Designing a minibinder for a Micromonospora DUF1579 domain-containing protein

Target sequence: MGDFDFFVGTWNVVNRRLRKRLVGSDEWEEFPGVSVAHGFFAGGGHFDEITFPTKGSAGATIRIFDPARQEWSIYWMSSDVGVLGQPPMVGRFVDGVGHFYADDQHEGRPVRCRFIWSGISATTARWEQAFSVDGEQTWETNWIMTFTRASED

Starting minibinder, 63 residues: QEFPFSEQALRLLEDFAESLLKSLRERERAGEFASEEGRRQYRQRRESLEDFLEELREYRRRR

Predicted structure:
Amino acid sequence: MGDFDFFVGTWNVVNRRLRKRLVGSDEWEEFPGVSVAHGFFAGGGHFDEITFPTKGSAGATIRIFDPARQEWSIYWMSSDVGVLGQPPMVGRFVDGVGHFYADDQHEGRPVRCRFIWSGISATTARWEQAFSVDGEQTWETNWIMTFTRASED
Amino acid sequence: QEFPFSEQALRLLEDFAESLLKSLRERERAGEFASEEGRRQYRQRRESLEDFLEELREYRRRR
């Protein structure tokens, strides 16, 4: 609980995203984002909205801590979809690094999805997403967000 | 309290909060807690969510 307290506020984001996933491509795109995050439940819940101005799209994330399981559930909604994705990503932080997992699909193919939160400080953070199609033996990273806290004023 | 989010995001947050509150009430009714501290933490979380939802609804009504 309290693991996402660092994220409250406004962030400038550099996105790097793989253009084609699960085909061995190394073609990445780069685009900006702006994230605004608020906390609730005294650090047990977080909500943020990220906008991608050059793409004309946005996303929202809800993060809820389960004290009984000592785990976070992370729910994502893309503006193109309009509902929270299910199932949530589930995981926790160990030594300042968060790992979160869910089963998902990519173009109808089953994948295992992983988020990693790392590099966390008062003014920086990193998030990355990867897919595995071989039972987590190998991972293809397909989206990286580098966060820098925006000036408050 | 301010919620500087789009209307779509605010709607999503309110709907989620309502669903979570229902879930927390059901868990409290079931009474499956390992300790009294666990029970108190759940009650405090439910009450905090109730307060949060009221604030969010009031904010949205004023927009």
């Amino acid at each position: 609980m309290g693991d996402f307290d660092f994220f409250v506020g406004t962030w400038n984001v550099v996105n790097r995203r793989l253009r084609k996933r699960l085909v061995g491509s190394d073609e990445w795109e780069e685009f900006p984002g702006v994230s605004v995050a608020h906390g609730f439940f005294a650090g047990g819940g977080h909500f943020d909205e990220i906008t991608f101005p050059t793409k004309g799209s946005a996303g929202a994330t809800i993060r809820i801590f389960d004290p009984a399981r000592q785990e976070w559930s992370i729910y994502w909604m893309s503006s193109d979809v309009g509902v929270l994705g299910q199932p949530p990503m589930v995981g926790r932080f160990v030594d300042g690094v968060g790992h979160f997992y869910a089963d998902d699909q990519h173009e109808g193919r089953p994948v295992r999805c992983r988020f990693i939160w790392s590099g966390i400080s008062a003014t920086t953070a990193r998030w990355e997403q990867a897919f595995s199609v071989d039972g987590e033996q190998t991972w293809e990273t397909n989206w990286i967000m580098t966060f820098t806290r925006a000036s408050e004023d | 309290q301010e919620f500087p989010f789009s209307e779509q995001a605010l709607r999503l947050l309110e709907d989620f909060a309502e669903s979570l509150l229902k879930s927390l009430r059901e868990r409290e009714r079931a009474g499956e807690f390992a300790s009294e501290e666990g029970r108190r933490q759940y009650r405090q979380r439910r009450e905090s969510l109730e307060d949060f939802l009221e604030e969010l609804r009031e904010y949205r009504r004023r927009r």

The site is a largely hydrophobic face of the target's strands and neighbouring loops. The binder's opening loop lies against target V36, H38 and F47 and hydrogen bonds to E49. Helix 1 covers target residues including I62, I64, Y75, M77 and L84, while helix 2 meets F40, F41 and the backbone of F65. All structures and binding outcomes here are computed predictions, not measurements. Substitutions always refer to the binder, and each variant is made from the running best and compared with it.

1. Q: Binder L49, in helix 2, packs against target F41. What does L49→A do? A: Predicted binding is about the same, so the starting design remains the running best. Alanine still touches target F41, which suggests that the rest of the leucine side chain adds little.

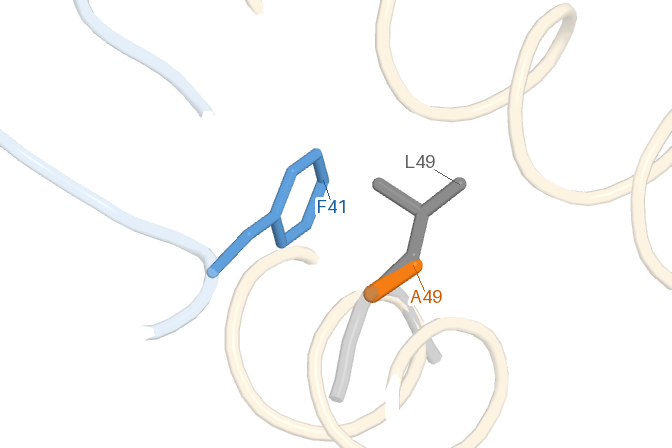
L49→A beside target F41, with the old side chain gray, the new one orange and target residues blue. Only one of the repeated predictions is pictured each time, with dashes for its possible hydrogen bonds; only those that persist from model to model count as bonds in the text.

2. Q: Binder E2, in the opening loop, grazes target H38; F16, in helix 1, sits against target I62, I64, Y75 and L84; and L49 meets target F41. How does E2→L/F16→Y/L49→H fare? A: It is far inferior by the score and is dropped. The binder has no reliable modelled placement, so new contacts cannot be read. Adding polar groups at two hydrophobic contacts may be costly, but no single substitution can be blamed.

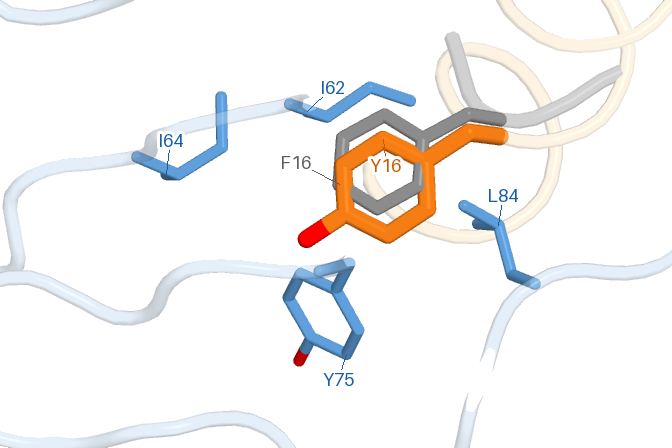
F16→Y with target I62, I64, Y75 and L84.

3. Q: With binder F16 in that hydrophobic cluster and L49 on target F41, what comes of F16→W/L49→W? A: The variant is predicted to bind more weakly and is not kept. W16 retains the same partners, W49 adds target I64, and binder F3 and Q8 pick up target F40 and S79. However, binder R45 loses its hydrogen bond to the backbone of target F65. The bulky rings may shift the helices, though either could be responsible.

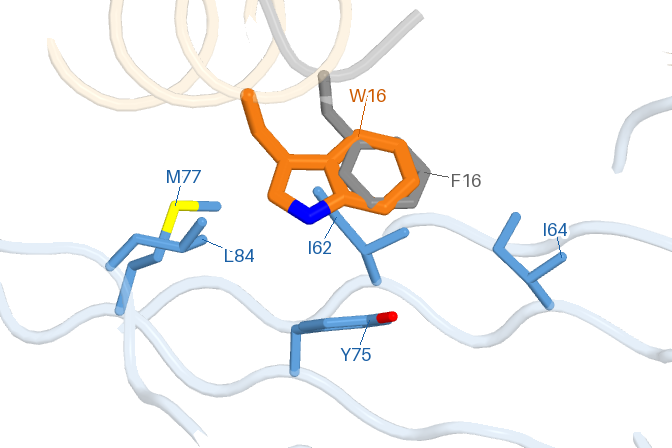
F16→W with target I62, I64, Y75, M77 and L84.

4. Q: Binder G38, in helix 2, has no consistent contact with the target. What follows from G38→L? A: This is a predicted gain, and the variant becomes the running best. Leucine packs against target P67 and A68. Binder Y42 also engages, touching P67 and hydrogen bonding to target D66 and the backbone of A68. Leucine probably anchors the helix to this loop, and it favors helical structure more than glycine does.

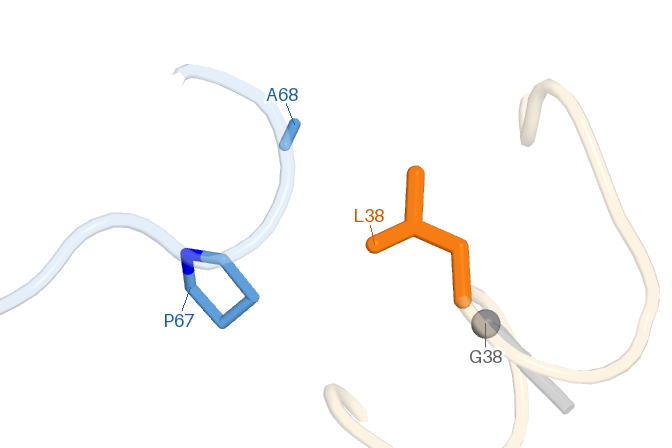
G38→L beside target P67 and A68.

5. Q: Binder L38 now rests on target P67 and A68. How does L38→Q compare? A: Predicted binding is weaker, so leucine stays. Glutamine only brushes target A68, and binder Y42 loses its packing and hydrogen bonds there. Since glutamine also suits helices, leucine's advantage probably lies in its nonpolar contact.

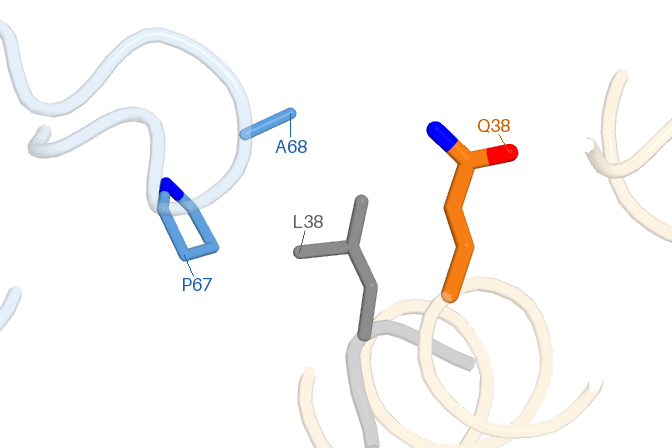
L38→Q beside target P67 and A68.

6. Q: Binder L20, in helix 1, touches target F41 and I64. What is the effect of L20→Y? A: The variant is predicted to bind more tightly and becomes the running best. Tyrosine keeps target I64 but no longer touches F41 in this model. A broad ring may cover the surface better, although the contacts do not explain the gain.

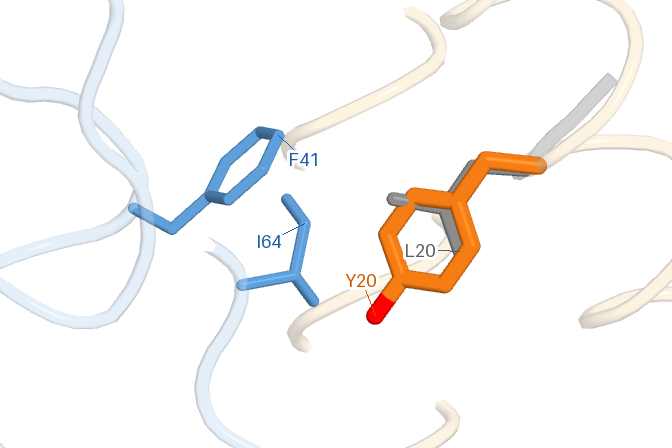
L20→Y with target F41 and I64.

7. Q: Binder R45, in helix 2, lies along target F41 and P67 and hydrogen bonds to the backbone of F65. What happens with R45→V? A: The substitution is expected to hurt and is discarded. Valine makes only glancing contact with target M1 and F41. Its short, nonpolar side chain cannot supply the hydrogen bond and lacks arginine's reach, which probably accounts for the loss.

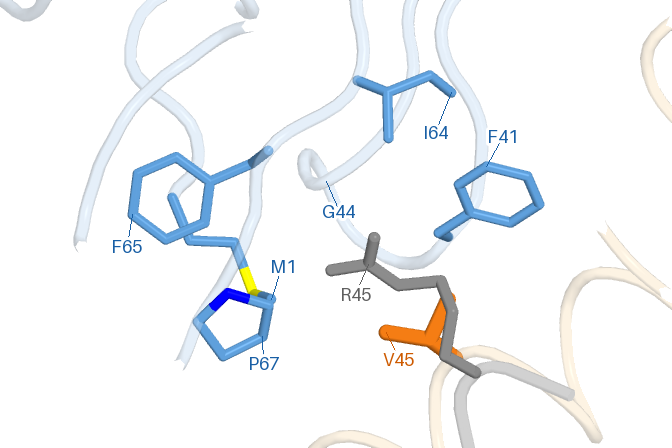
R45→V with target M1, F41, G44, I64, F65 and P67.

8. Q: Binder F3, in the opening loop, contacts target F40. Does F3→L change anything? A: The two designs are about level by the score, and phenylalanine stays. Leucine settles against target H38 instead, so this loop position seems able to trade one partner for another at little cost.

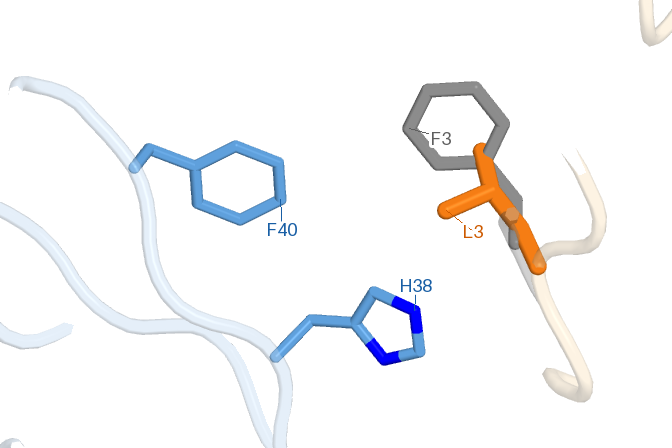
F3→L near target H38 and F40.

9. Q: Binder E2 only skims target H38. What does reversing its charge with E2→R do? A: Predicted binding hardly moves, and the running best stands. R2 forms a backbone hydrogen bond with target H38, but this brings no clear benefit. Side-chain charge seems to matter little at this loose end of the binder.

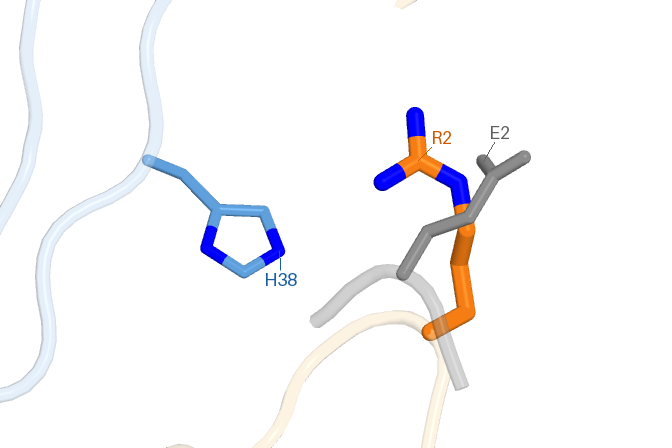
E2→R beside target H38.

10. Q: Binder R27, in helix 1, lightly touches target A68, as Q41, in helix 2, does target P67. How does R27→Q/Q41→S perform? A: There is no clear predicted gain or loss, and neither substitution is carried forward. Q27 has no lasting target contact, while S41 packs against target P67. Both positions probably lie at the rim, where such changes count for little.

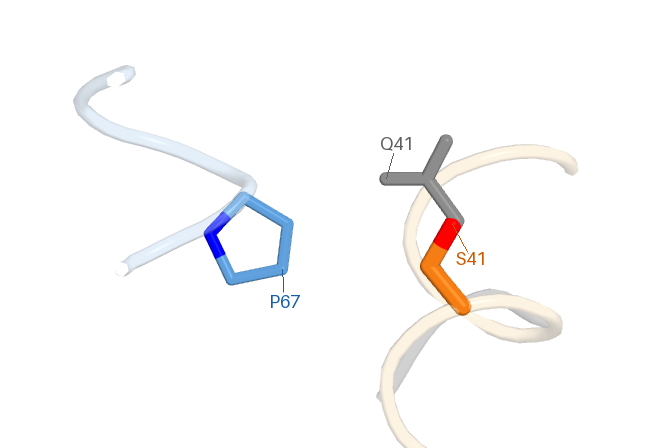
Q41→S beside target P67.

11. Q: Binder F3 lies on target F40, and binder L49 on target F41. What results from F3→Y/L49→A? A: The pair is superior by the score, and both enter the running best. Y3 turns to target H38, while A49 keeps target F41. Binder Q8 gains a hydrogen bond to the backbone of target S79, R45 trades target P67 for G44, and P4 leaves target H38. The binder may be settling into a better fit. L49→A alone was neutral, which hints at a role for tyrosine, but that was in an earlier design and F3→Y is not tested alone.

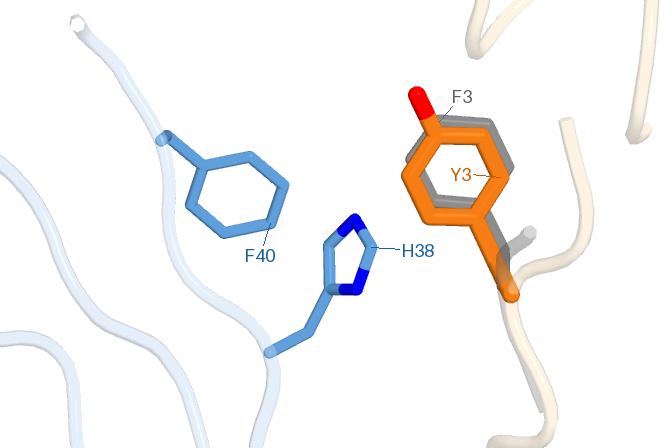
F3→Y near target H38 and F40.

12. Q: Binder A9, in helix 1, sits against target F47 and E49. What is the result of A9→L? A: This is a predicted loss, so alanine remains. Leucine touches target E49 and A60 but leaves F47. Binder Y3 and F52 pick up target F47 and L13 reaches target I62, while L12 loses target L84. The larger side chain probably crowds a tight spot and displaces the helix, a cost the added contacts do not repay.

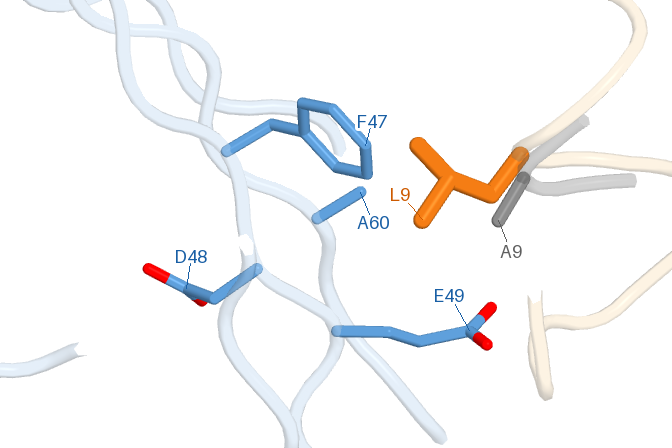
A9→L with target F47, D48, E49 and A60.

13. Q: Binder E7, in helix 1, has no regular target partner, while in helix 2, Q41 contacts target P67 and S48 contacts target F41. What does E7→N/Q41→V/S48→D do? A: Predicted binding is essentially unchanged, and the variant is set aside. N7 stays clear of the target, and V41 and D48 keep the old partners. Binder L13 gains target I62, while Q8 loses its hydrogen bond to target S79. These positions appear tolerant, although opposing effects could cancel.

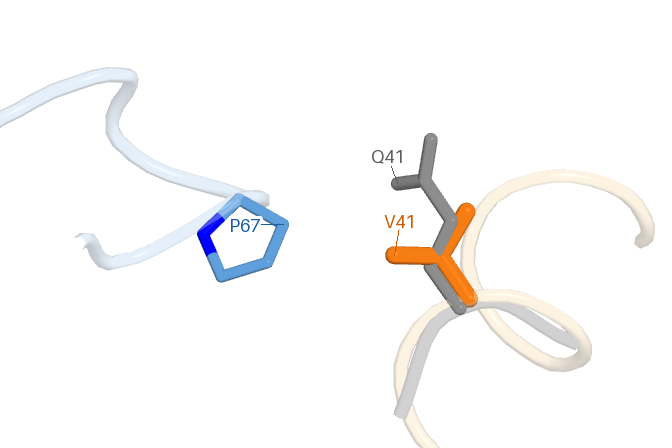
Q41→V beside target P67.

14. Q: Binder Q8, in helix 1, packs against target M77 and S79 and hydrogen bonds to the S79 backbone. How does Q8→L fare? A: It is about even by the score, so glutamine is retained. Leucine keeps only target M77, and binder L12 loses target L84. The hydrogen bond seems dispensable, perhaps because leucine suits the nonpolar methionine well enough to compensate.

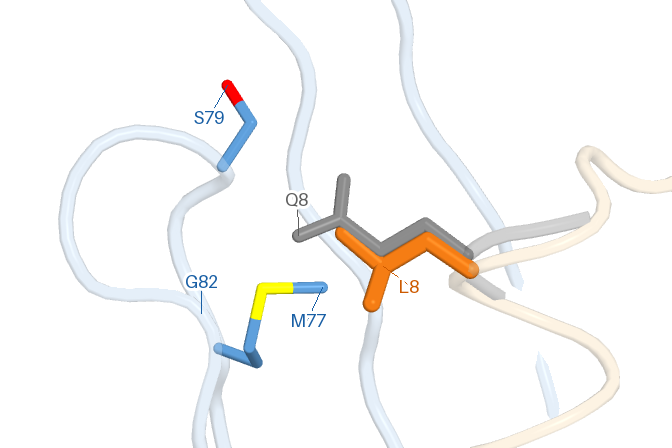
Q8→L with target M77, S79 and G82.

15. Q: Binder Y3 rests on target H38; S6, in the opening loop, hydrogen bonds to target E49 through both backbone and side chain; and R45 touches target F41 and G44 while bonding to the F65 backbone. What comes of Y3→M/S6→D/R45→Q? A: Predicted binding is far weaker, and all three are discarded. M3 contacts target H38 and F40, and Q45 keeps the bond to target F65 while packing against P67. D6, however, loses the hydrogen bonds and places a negative charge beside target E49. Binder A9 also leaves that glutamate, and Q8 loses its packing on target M77 and S79. Charge repulsion is the likeliest cause, though it is not isolated.

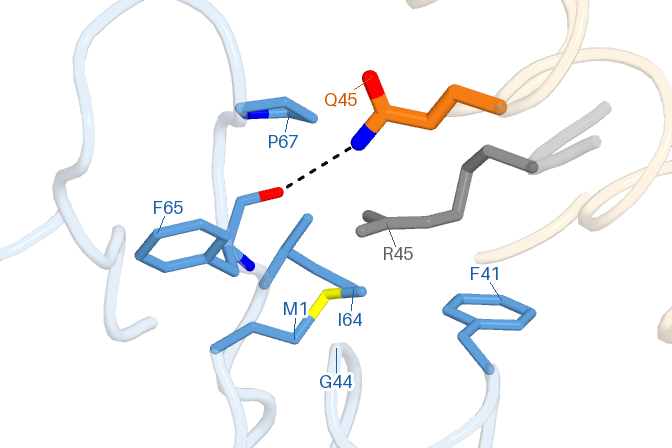
R45→Q with target M1, F41, G44, I64, F65 and P67.

16. Q: Binder S48 touches target F41. What does S48→D do by itself? A: Predicted binding stays much the same, and serine is kept. Aspartate holds the contact with target F41. Its charge is presumably tolerated because it can remain exposed to water at the edge of the interface.

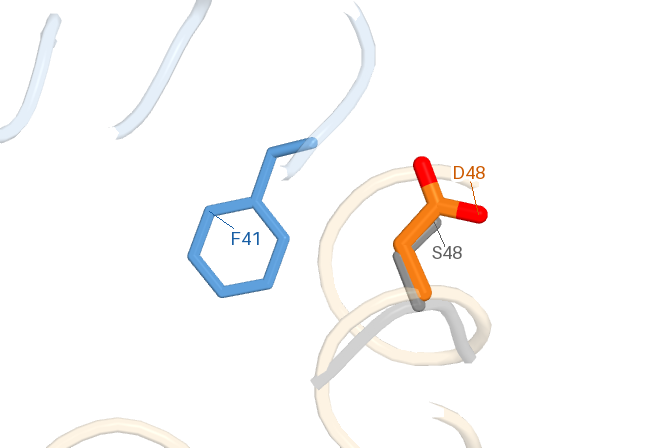
S48→D beside target F41.

17. Q: Binder F16 nestles among target I62, I64, Y75 and L84. How does F16→H compare? A: The variant is inferior by the score, so phenylalanine stays. Histidine keeps target I62, Y75 and L84 but loses I64, and binder Q8 lets go of target S79. A smaller, more polar ring probably fills this hydrophobic cluster less well.

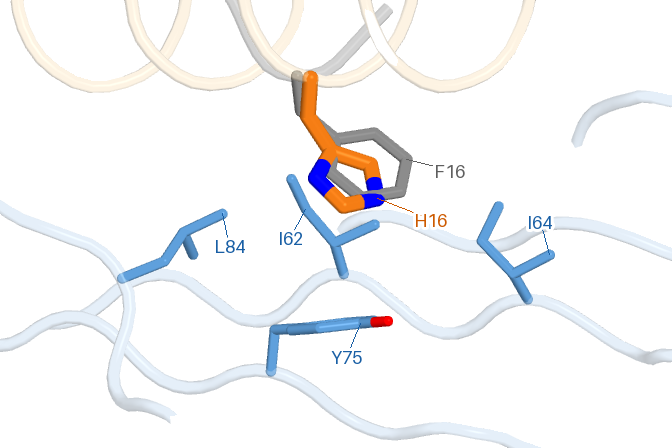
F16→H with target I62, I64, Y75 and L84.

18. Q: In helix 1, binder L12 lies against target M77 and L84, while R11 and A17 have no persistent target contacts. What follows from R11→K/L12→V/A17→L? A: Together they are expected to help, and all three join the running best. K11 remains off the target, V12 keeps target M77 and L84, and L17 grazes target F40 and F41. Binder L13 gains target I62, while R45 leaves target G44. Redistributing nonpolar bulk may seat the helix better, but the credit cannot be divided.

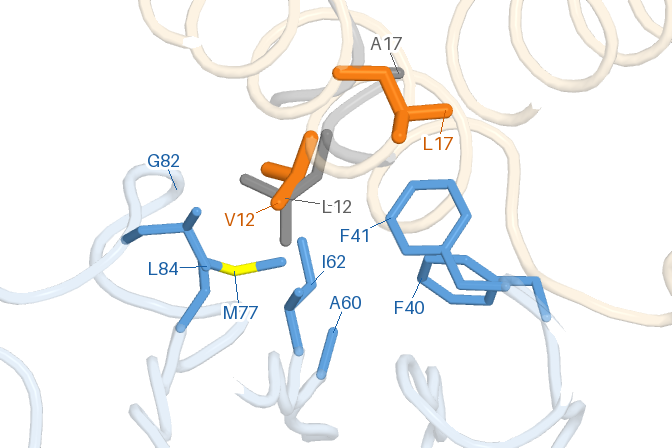
L12→V and A17→L with target F40, F41, A60, I62, M77, G82 and L84.

The overall best design carries F3→Y/R11→K/L12→V/A17→L/L20→Y/G38→L/L49→A. It is predicted to bind far more tightly than the starting design, and its interface is modelled with confidence.

Final sequence: QEYPFSEQALKVLEDFLESYLKSLRERERAGEFASEELRRQYRQRRESAEDFLEELREYRRRR

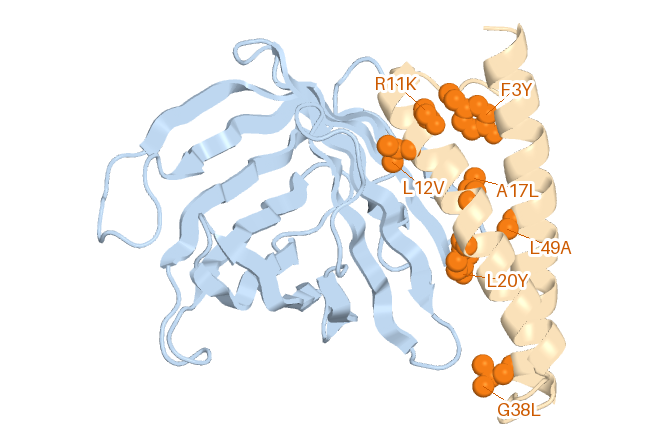
The final complex, with the target pale blue, the binder pale orange and side chains that differ from the start as orange spheres.

For this target, the predictions favor a closely fitted hydrophobic core along helix 1. They prefer phenylalanine at binder position 16, among target I62, I64, Y75 and L84, and tyrosine at 20, which touches both target F41 and I64 in the final model. Position 9 is better with a small alanine against target F47 and E49. Nonpolar V12 and L13 complete the helix's packing, with F5 and F52 on either side, though none of these is tested individually.

Around that core, the predictions favor leucine at binder position 38 against target P67 and A68, accompanied by hydrogen bonds from binder Y42. Position 45 appears to need a long side chain, such as arginine, that can donate a hydrogen bond to the backbone of target F65. Serine at binder position 6 suits target E49. Binder positions 2, 8, 41 and 48 tolerate the changes tried, and alanine suffices at 49.

The predictions argue against extra bulk at binder position 9, a polar ring at 16, glycine or glutamine at 38 and a short nonpolar residue at 45. With less certainty, because the substitutions come in groups, they also discourage paired tryptophans at 16 and 49 and a negative charge at 6 beside target E49.